Researcher: The binder covers a mostly helical surface of an RNA polymerase sigma-70 factor from Saprospirales, where hydrophobic patches lie among lysines and arginines.

The target sequence is: MSPTDPIHWGNQQTFNEWYDAYHRRIYFFSLKSTGDVTEAEDLTQTIFLKIWENRNLLSHDIPLESQLFKIARGVVIDHYRSKTAQQRFLFTFNQNQSTATEENTDPDISVNKIESIKKAIEELPSKRREVFKLSRYHGLSYEEIADELSISKNTVHVHISKALSALRKKLANWLFF

The starting minibinder, 75 residues long, is: MKKFKEILSKMSEEDKKELMKIFFNWFFGEDEDPPTDDELYEVYKIIKKAKGSFNKEDFLENFEELFAEFLKLLR

Predicted starting complex, target first:
């Protein structure tokens, strides 16, 4: 295996080209990972700052998008871990915090069906639910989930595949087709 | 959240189903796959019908907020 040297992608024009090519994808990834427009904007800005900071360390032997998304996933997982630590601190400090959710009696069938899919997610077997949420709510890669839960990447893939199959089946009964 | 429910209430049932089909497709899809231009155009048409007076400059802001609210309902 030949050693790879970083190429000087250090000029502003090259970075602007990366921004234009990847901003929409990175923003959408951030939006899916947070569920919040403001957080997604903040994370996207952080991601591109990290891409800029590391621009001269990227390898020509690896597809550019794979390297950029590795940076993006690192920022998102750090955000997830920071947010989780903050929530644990607040829970410990404020034990009386109520989290009661109003029963969804909204007459809009579409909103009730969204809640039905949420319920189906909560009814997944415990490990499968955990894997699914890390993947779809928090944007962890299968490798990151495998490391986080000390299970194989193949086991993660199986959990995701089975979760998606079950949820798509429930959704199809409403939407299709 | 109220904005999401309000705009849904102005949609036909067919448009609601099409919007939800697109939104669930995005939620279930791979994290790195952006919305396609065709999907964005379909969402734009649905939102424009529901709001009546609507320009493309407002679309990105409204689409992103609607999808974020959809994600919040699932979380």
């Amino acid at each position: 295996m030949s050693p790879t040297d970083p190429i000087h992608w250090g000029n502003q024009q090259t970075f602007n080209e990366w921004y234009d090519a990847y901003h929409r994808r990175i923003y959408f990834f951030s939006l899916k990972s947070t569920g919040d427009v403001t957080e997604a904007e903040d994370l996207t800005q952080t991601i591109f700052l990290k891409i800029w900071e590391n621009r001269n360390l990227l390898s020509h032997d690896i597809p550019l998008e794979s390297q950029l998304f590795k940076i993006a996933r690192g920022v998102v997982i750090d955000h997830y871990r920071s947010k989780t630590a903050q929530q644990r601190f607040l829970f410990t400090f404020n034990q009386n915090q109520s989290t009661a959710t109003e029963e969804n009696t909204d007459p809009d069938i579409s909103v009730n069906k969204i809640e039905s899919i949420k319920k189906a997610i909560e009814e997944l077997p415990s490990k499968r639910r955990e894997v699914f949420k890390l993947s779809r709510y928090h944007g962890l890669s299968y490798e990151e989930i495998a490391d986080e839960l000390s299970i194989s990447k193949n086991t993660v893939h199986v959990h995701i595949s089975k979760a998606l199959s079950a949820l798509r089946k429930k959704l199809a009964n409403w939407l299709f087709f | 959240m109220k904005k999401f429910k309000e705009i849904l209430s102005k949609m036909s049932e067919e448009d609601k189903k099409e919007l939800m089909k697109i939104f669930f497709n995005w939620f279930f899809g791979e994290d790195e796959d952006p919305p396609t231009d065709d999907e964005l155009y379909e969402v734009y048409k649905i939102i424009k019908k529901a709001k009546g007076s609507f320009n493309k400059e407002d679309f990105l802001e409204n689409f992103e907020e609607l999808f974020a609210e959809f994600l919040k309902l699932l979380r």

Modeller: None of these binders has been made or assayed, so every structure and binding effect here is a prediction. Each round mutates the best binder so far, the parent sequence.

Researcher: Round 1 is W26M+F28E. Binder Trp26 lies against target Phe28, while the binder's own Phe28, ending helix 2, meets target Leu164, Leu167, Arg168 and Leu171. Could you tell me whether this improves affinity?

Modeller: No, predicted affinity drops. Met26 keeps a backbone hydrogen bond to target Lys32 but loses the aromatic contact. Glu28 forms a salt bridge with target Arg168 and leaves the leucines. A charge probably suits that greasy patch poorly, though either mutation could contribute.

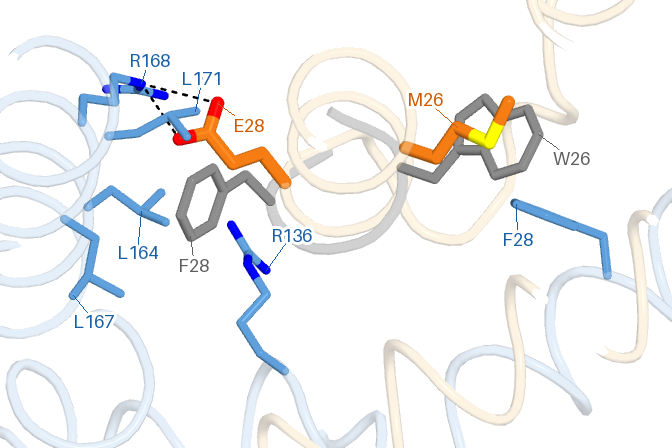
W26M+F28E is shown with target Phe28, Leu164, Arg168 and Leu171, with old side chains gray, new ones orange and target residues blue. These views use one predicted model apiece and draw its polar contacts as dashes; the text goes by what most predictions agree on, which may be fewer bonds.

Researcher: Round 2 is E65Q+L71V+R75K, at the binder's C-terminal end. Glu65 grazes target Val37, Leu71 rests on target Gly35, and Arg75 hydrogen-bonds to the target backbone at Lys32 and Tyr137. Is this variant worse at binding than the parent sequence?

Modeller: Yes, it is predicted to be worse. Gln65 and Val71 stay near the same partners, but Lys75 trades those hydrogen bonds for one to target Ser33. Lysine may be unable to bridge separate target segments as arginine's broader group does, although that mutation isn't isolated.

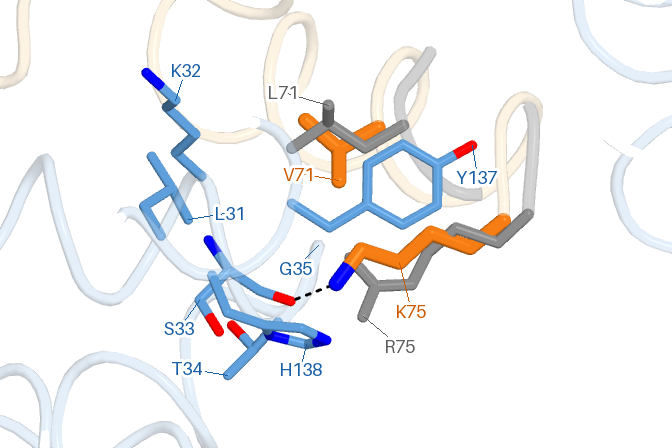
R75K and L71V are shown with target Lys32, Ser33, Gly35 and Tyr137.

Researcher: Round 3 is K17Y+P35E. Binder Lys17, in helix 2, touches target Leu175. Binder Pro35, in the following loop, sits against target Phe28 and makes a backbone hydrogen bond to target Arg24. Summarise the consequence for binding.

Modeller: Greatly reduced binding is predicted. The binder has no reliable placement, so contacts can't explain the result. Perhaps the loop depends on proline's rigidity there.

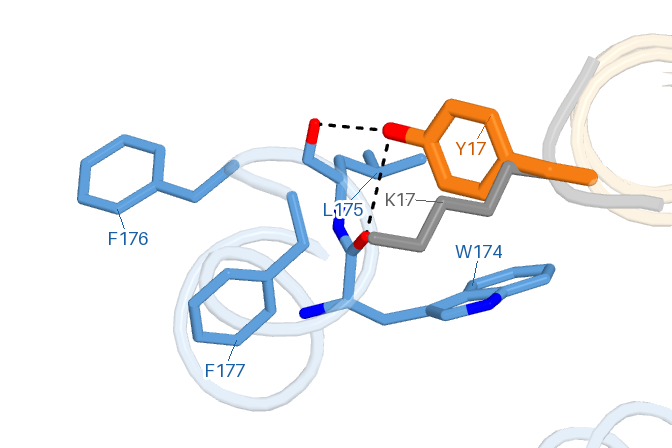
K17Y is shown with target Trp174, Leu175 and Phe176.

Researcher: Round 4 is M20W+F28W, both in helix 2. Binder Met20 contacts target Ile114 and Trp174, and binder Phe28 occupies the target's leucine patch. Estimate whether this improves, impairs or maintains binding.

Modeller: It likely impairs binding in the model. Trp20 keeps the same partners, while Trp28 gains target Phe132 but loses target Leu171. Neighbouring binder Phe27 also parts from target Ile121, suggesting that the added bulk disturbs the fit.

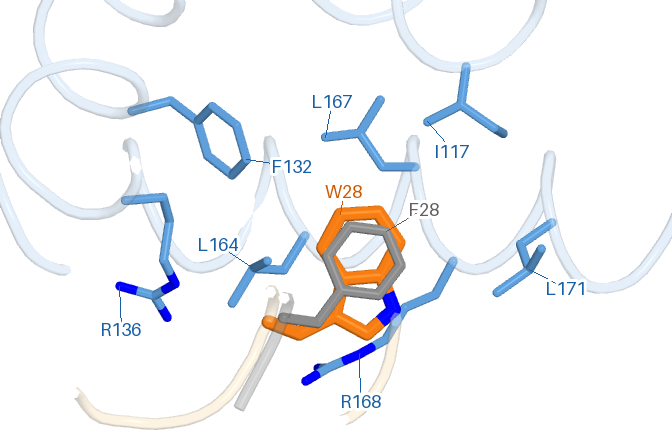
F28W is shown with target Phe132, Leu164, Leu167 and Leu171.

Researcher: Round 5 is K21R+F24Y+F28Y. Along binder helix 2, Lys21 touches target Leu175, Phe24 nestles among target Ile114, Ile117 and Leu171, and Phe28 meets the leucine patch. Does affinity improve?

Modeller: No, predicted affinity drops sharply, and no dependable arrangement of the complex emerges. Each tyrosine brings a hydroxyl to a hydrophobic surface, and burying those without hydrogen-bond partners is a plausible cost.

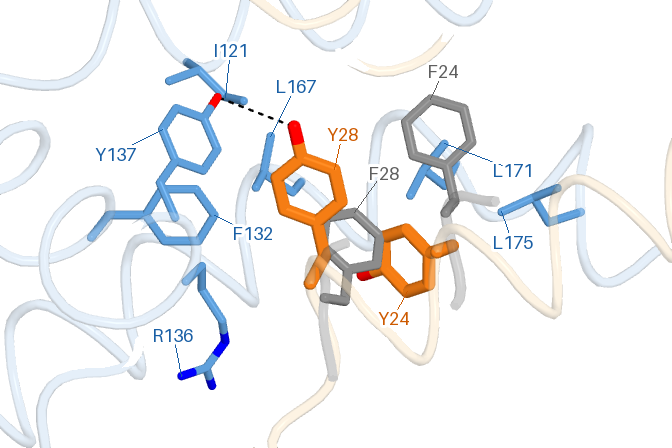
F24Y and F28Y are shown with target Ile121, Phe132, Leu167 and Leu171.

Researcher: Round 6 is K21R+F27L+F28Y. Binder Lys21 and Phe28 start from those same contacts, while binder Phe27 fits against target Ile121, Phe132, Arg136 and Tyr137. Is this variant worse than the parent sequence?

Modeller: Yes, far worse by prediction. Leu27 reaches only target Lys32 and Tyr137, and Arg21 makes scant contact. Tyr28 leaves the leucines for target Ile117 and Phe132, hydrogen-bonding to target Tyr137. Binder Trp26 and Gly29 lose their backbone bonds to target Lys32, so the mutations together seem to unseat the end of helix 2.

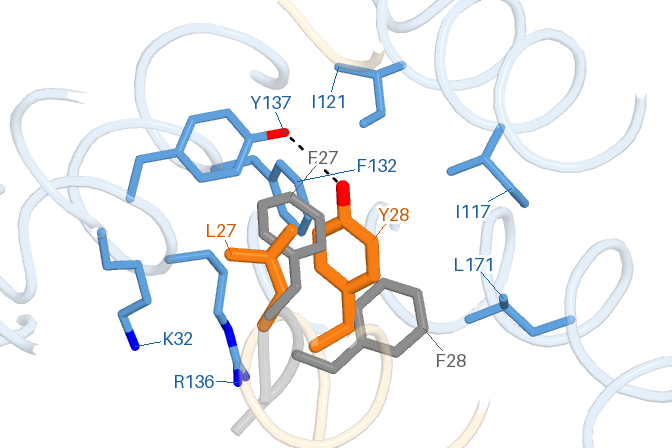
F27L and F28Y are shown with target Lys32, Ile117, Phe132 and Tyr137.

Researcher: Round 7 is Y41E+K72R. Binder Tyr41, in helix 3, has no lasting target contact, and binder Lys72, in helix 4, forms a salt bridge with target Asp36. Summarise the effect.

Modeller: Essentially unaltered binding is predicted, and the parent sequence stays. Glu41 remains off the interface, while Arg72 swaps the salt bridge for a hydrogen bond to the backbone of target Gly35. One polar contact may compensate for the other.

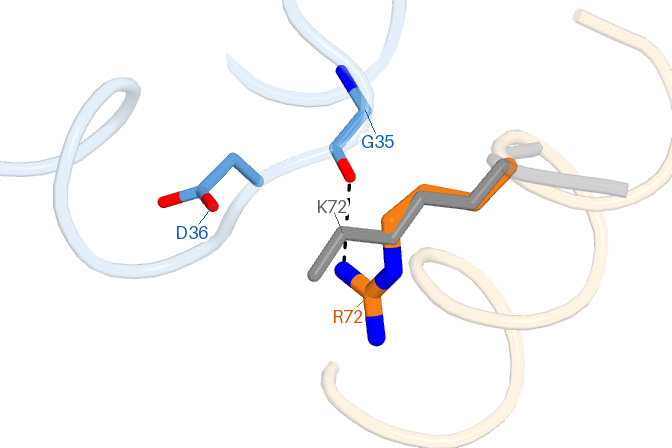
K72R is shown with target Gly35 and Asp36.

Researcher: Round 8 is F27L+D31S+L74Q. Binder Phe27 spans target Ile121, Phe132, Arg136 and Tyr137. The binder's loop residue Asp31 touches target Phe29 and pairs with target Lys32, and its helix 4 residue Leu74 covers target Ile114, Ile117 and Lys118. What is your estimate?

Modeller: Binding is expected to be severely impaired. Leu27 retains only target Tyr137, while Ser31 and Gln74 merely brush the surface. Lost hydrophobic packing is a likely cause. Both F27L variants fare badly, though neither isolates it.

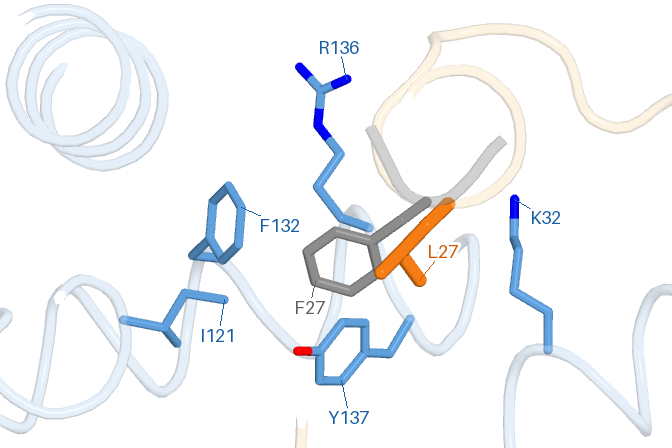
F27L is shown with target Ile121, Phe132, Arg136 and Tyr137.

Researcher: Round 9 is F27Y+F28R+L71F. Binder Phe27 and Phe28 cover the target's Phe132 region and leucine patch, and binder Leu71 rests on target Gly35. Could you tell me whether affinity improves?

Modeller: No, computed affinity falls steeply, and the binder's position is too uncertain to read contacts. Polar groups probably suit those hydrophobic sites poorly, and target Arg168 might repel the new arginine.

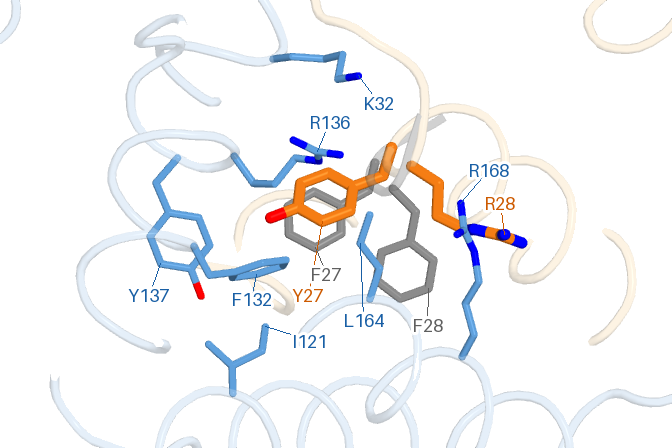
F27Y and F28R, laid onto the earlier design's pose, are shown with target Phe132, Tyr137, Leu164 and Arg168.

Researcher: Round 10 is F63L+F70L+L74A, all in binder helix 4. Phe63 skims target Phe28, Phe70 leans on target Ile114, and Leu74 covers target Ile114, Ile117 and Lys118. Is this variant worse at binding?

Modeller: Yes, it is predicted to be much worse, with no trustworthy bound structure. All three side chains shrink, which may strip packing from around target Ile114 or loosen the binder's own core.

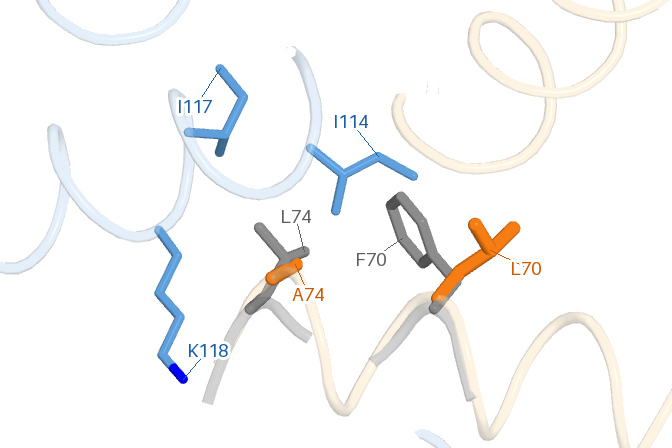
F70L and L74A are shown with target Ile114, Ile117 and Lys118.

Researcher: Round 11 is D31P+E32F+E64P. In the binder's loop, Asp31 touches target Phe29 and Glu32 touches target Phe69, forming salt bridges with target Lys32 and Arg73 respectively. Binder Glu64, in helix 4, contacts target Tyr27. Summarise the consequence.

Modeller: Enhanced binding is predicted, and this becomes the parent sequence. Both salt bridges go, but Phe32 settles among target Phe29, Phe69, Ala72 and Arg73, with a backbone hydrogen bond to target Arg25. Pro31 and Pro64 keep the old packing partners. Filling that aromatic patch, perhaps with a stiffer loop, may outweigh the lost charge pairs, though no single mutation can take the credit.

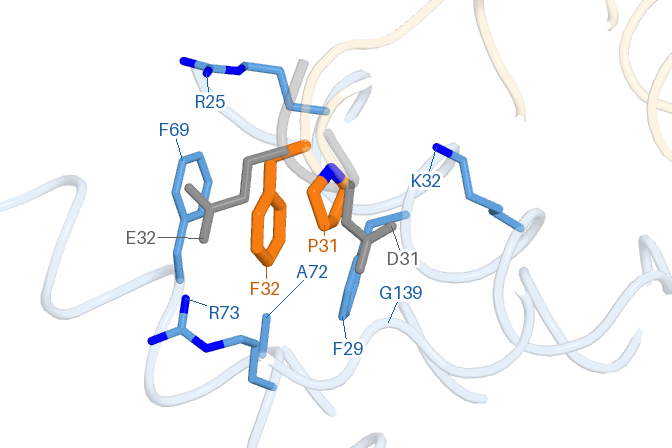
D31P and E32F are shown with target Arg25, Phe29, Phe69, Ala72 and Arg73.

Researcher: Round 12 is F24Y+D37E. Binder Phe24 now contacts target Ile114, Ile117, Leu171 and Leu175, and binder Asp37, in helix 3, pairs with target Arg24. Estimate whether binding improves, suffers or holds.

Modeller: It is expected to suffer. Glu37 preserves the salt bridge. Tyr24 gains target Trp174 but loses target Ile114 and Leu175, and binder Phe70 also leaves that isoleucine. As in round 5, the hydroxyl is a reasonable suspect.

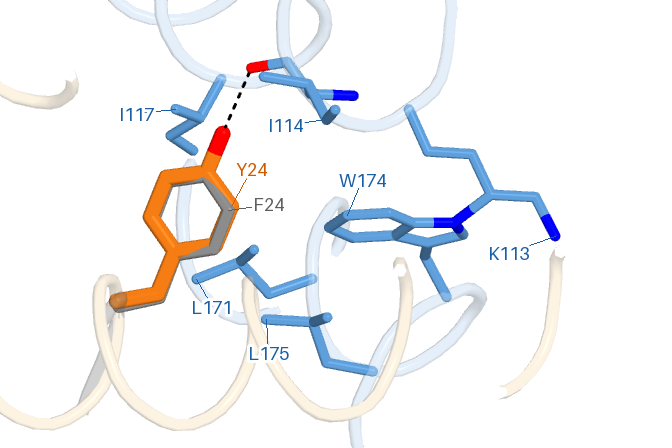
F24Y is shown with target Ile114, Ile117, Leu171 and Trp174.

Researcher: Round 13 is L8K+E30D+L73H. Binder Leu8, in helix 1, lightly touches target Asp108, Ser110 and Val111. Binder Glu30, in the loop, grazes target Lys32, and binder Leu73, in helix 4, lies on target Ile114. Does this improve affinity?

Modeller: No, modelled affinity drops. Lys8 meets target Ile109, while Asp30 and His73 keep the old partners, so the contacts explain little. Replacing two leucines with polar residues may weaken hydrophobic packing.

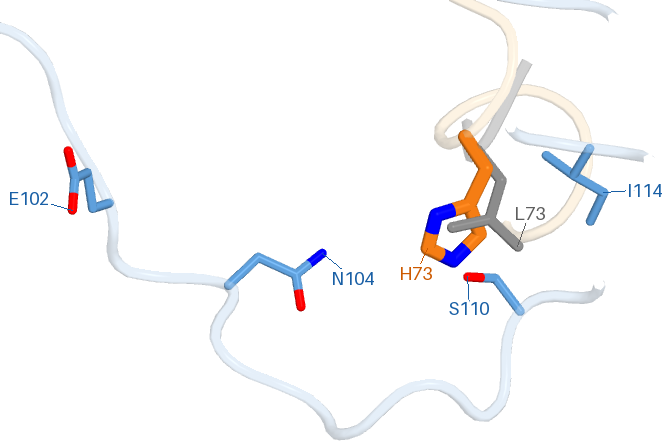
L73H is shown with target Ser110 and Ile114.

Researcher: Round 14 is F28L+E65Q. Binder Phe28 now sits against target Phe132, Leu164, Leu167 and Leu171, and binder Glu65 just reaches target Val37. Is this variant worse than the parent sequence?

Modeller: No, it is predicted to bind better, and both mutations carry forward. Leu28 contacts target Phe132, Leu164 and Arg168, and restores a backbone hydrogen bond to target Arg136 that was lost in round 11. Gln65 now rests against target Val37. A compact hydrophobe may let the end of helix 2 seat more closely. E65Q also appears in the unfavourable round 2, so its share is unclear.

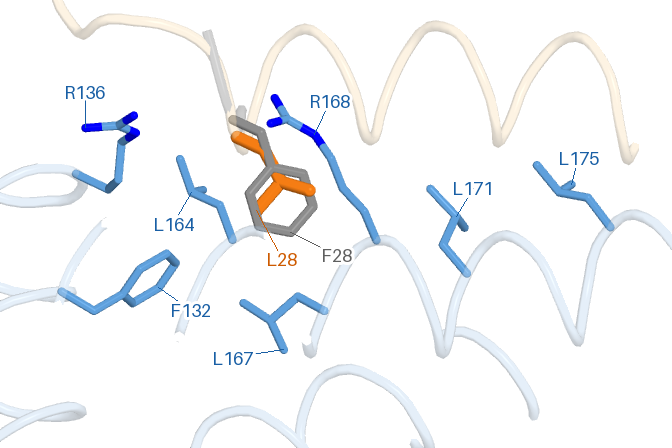
F28L is shown with target Phe132, Arg136, Leu164 and Arg168.

Researcher: Round 15 is E30D+E42I. Binder Glu30 now makes a backbone hydrogen bond to target Lys32 and a salt bridge with target Arg136. Binder Glu42, in helix 3, has no persistent target contact. Summarise the effect on binding.

Modeller: Predicted binding is about the same, so the parent sequence stays. The shorter Asp30 loses both interactions, and Ile42 remains off the interface. Either those interactions add little, or regained packing of binder Trp26 against target Leu31 and Lys32 offsets them.

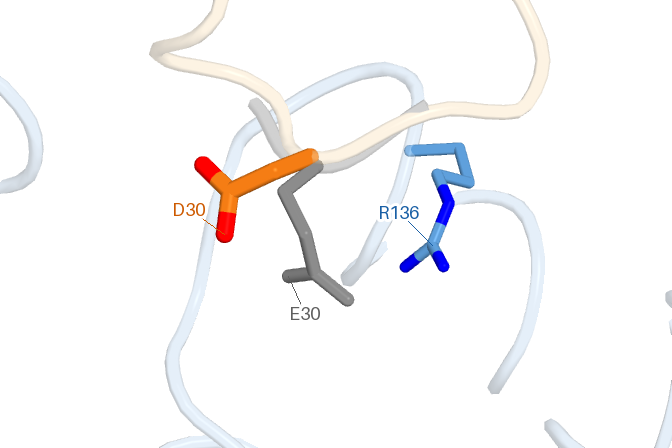
E30D is shown with target Arg136.

Researcher: Which design is best overall?

Modeller: The round 14 design, carrying F28L+D31P+E32F+E64P+E65Q. It is predicted to bind far better than the start, and its interface is modelled with confidence.

Its sequence is: MKKFKEILSKMSEEDKKELMKIFFNWFLGEPFDPPTDDELYEVYKIIKKAKGSFNKEDFLENFPQLFAEFLKLLR

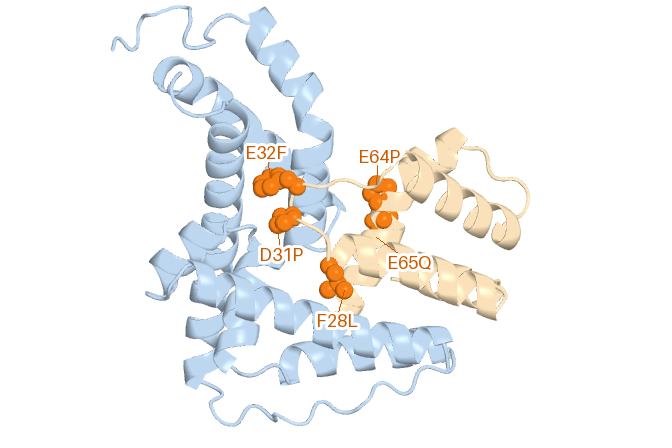
The whole final complex is shown with the target pale blue, the binder pale orange and side chains that differ from the start as orange spheres.

Researcher: What does this target want from a binder?

Modeller: The predictions favour well-fitted hydrophobic side chains. On binder helix 2, that means Phe24 against target Ile114, Ile117 and Leu171, Phe27 against target Ile121, Phe132 and Tyr137, and a moderately sized nonpolar residue such as leucine at position 28. On binder helix 4, they favour keeping Phe70, Leu73 and Leu74 around target Ile114.

In the binder's loop, they favour Pro31 and an aromatic residue at 32, facing target Phe29 and Phe69, with Pro35 retained. Backbone hydrogen bonds to target Lys32 and Arg136 accompany this packing, and binder Arg75 seems worth keeping. The salt bridges from binder positions 30, 31, 32 and 72 appear replaceable.

The predictions disfavour hydroxyls at binder positions 24, 27 and 28, charge or extra bulk at 28, and smaller or more polar residues at 27 and around target Ileu114's helix 4 partners, binder positions 70, 73 and 74. Because every round combines mutations, each of these preferences remains an inference.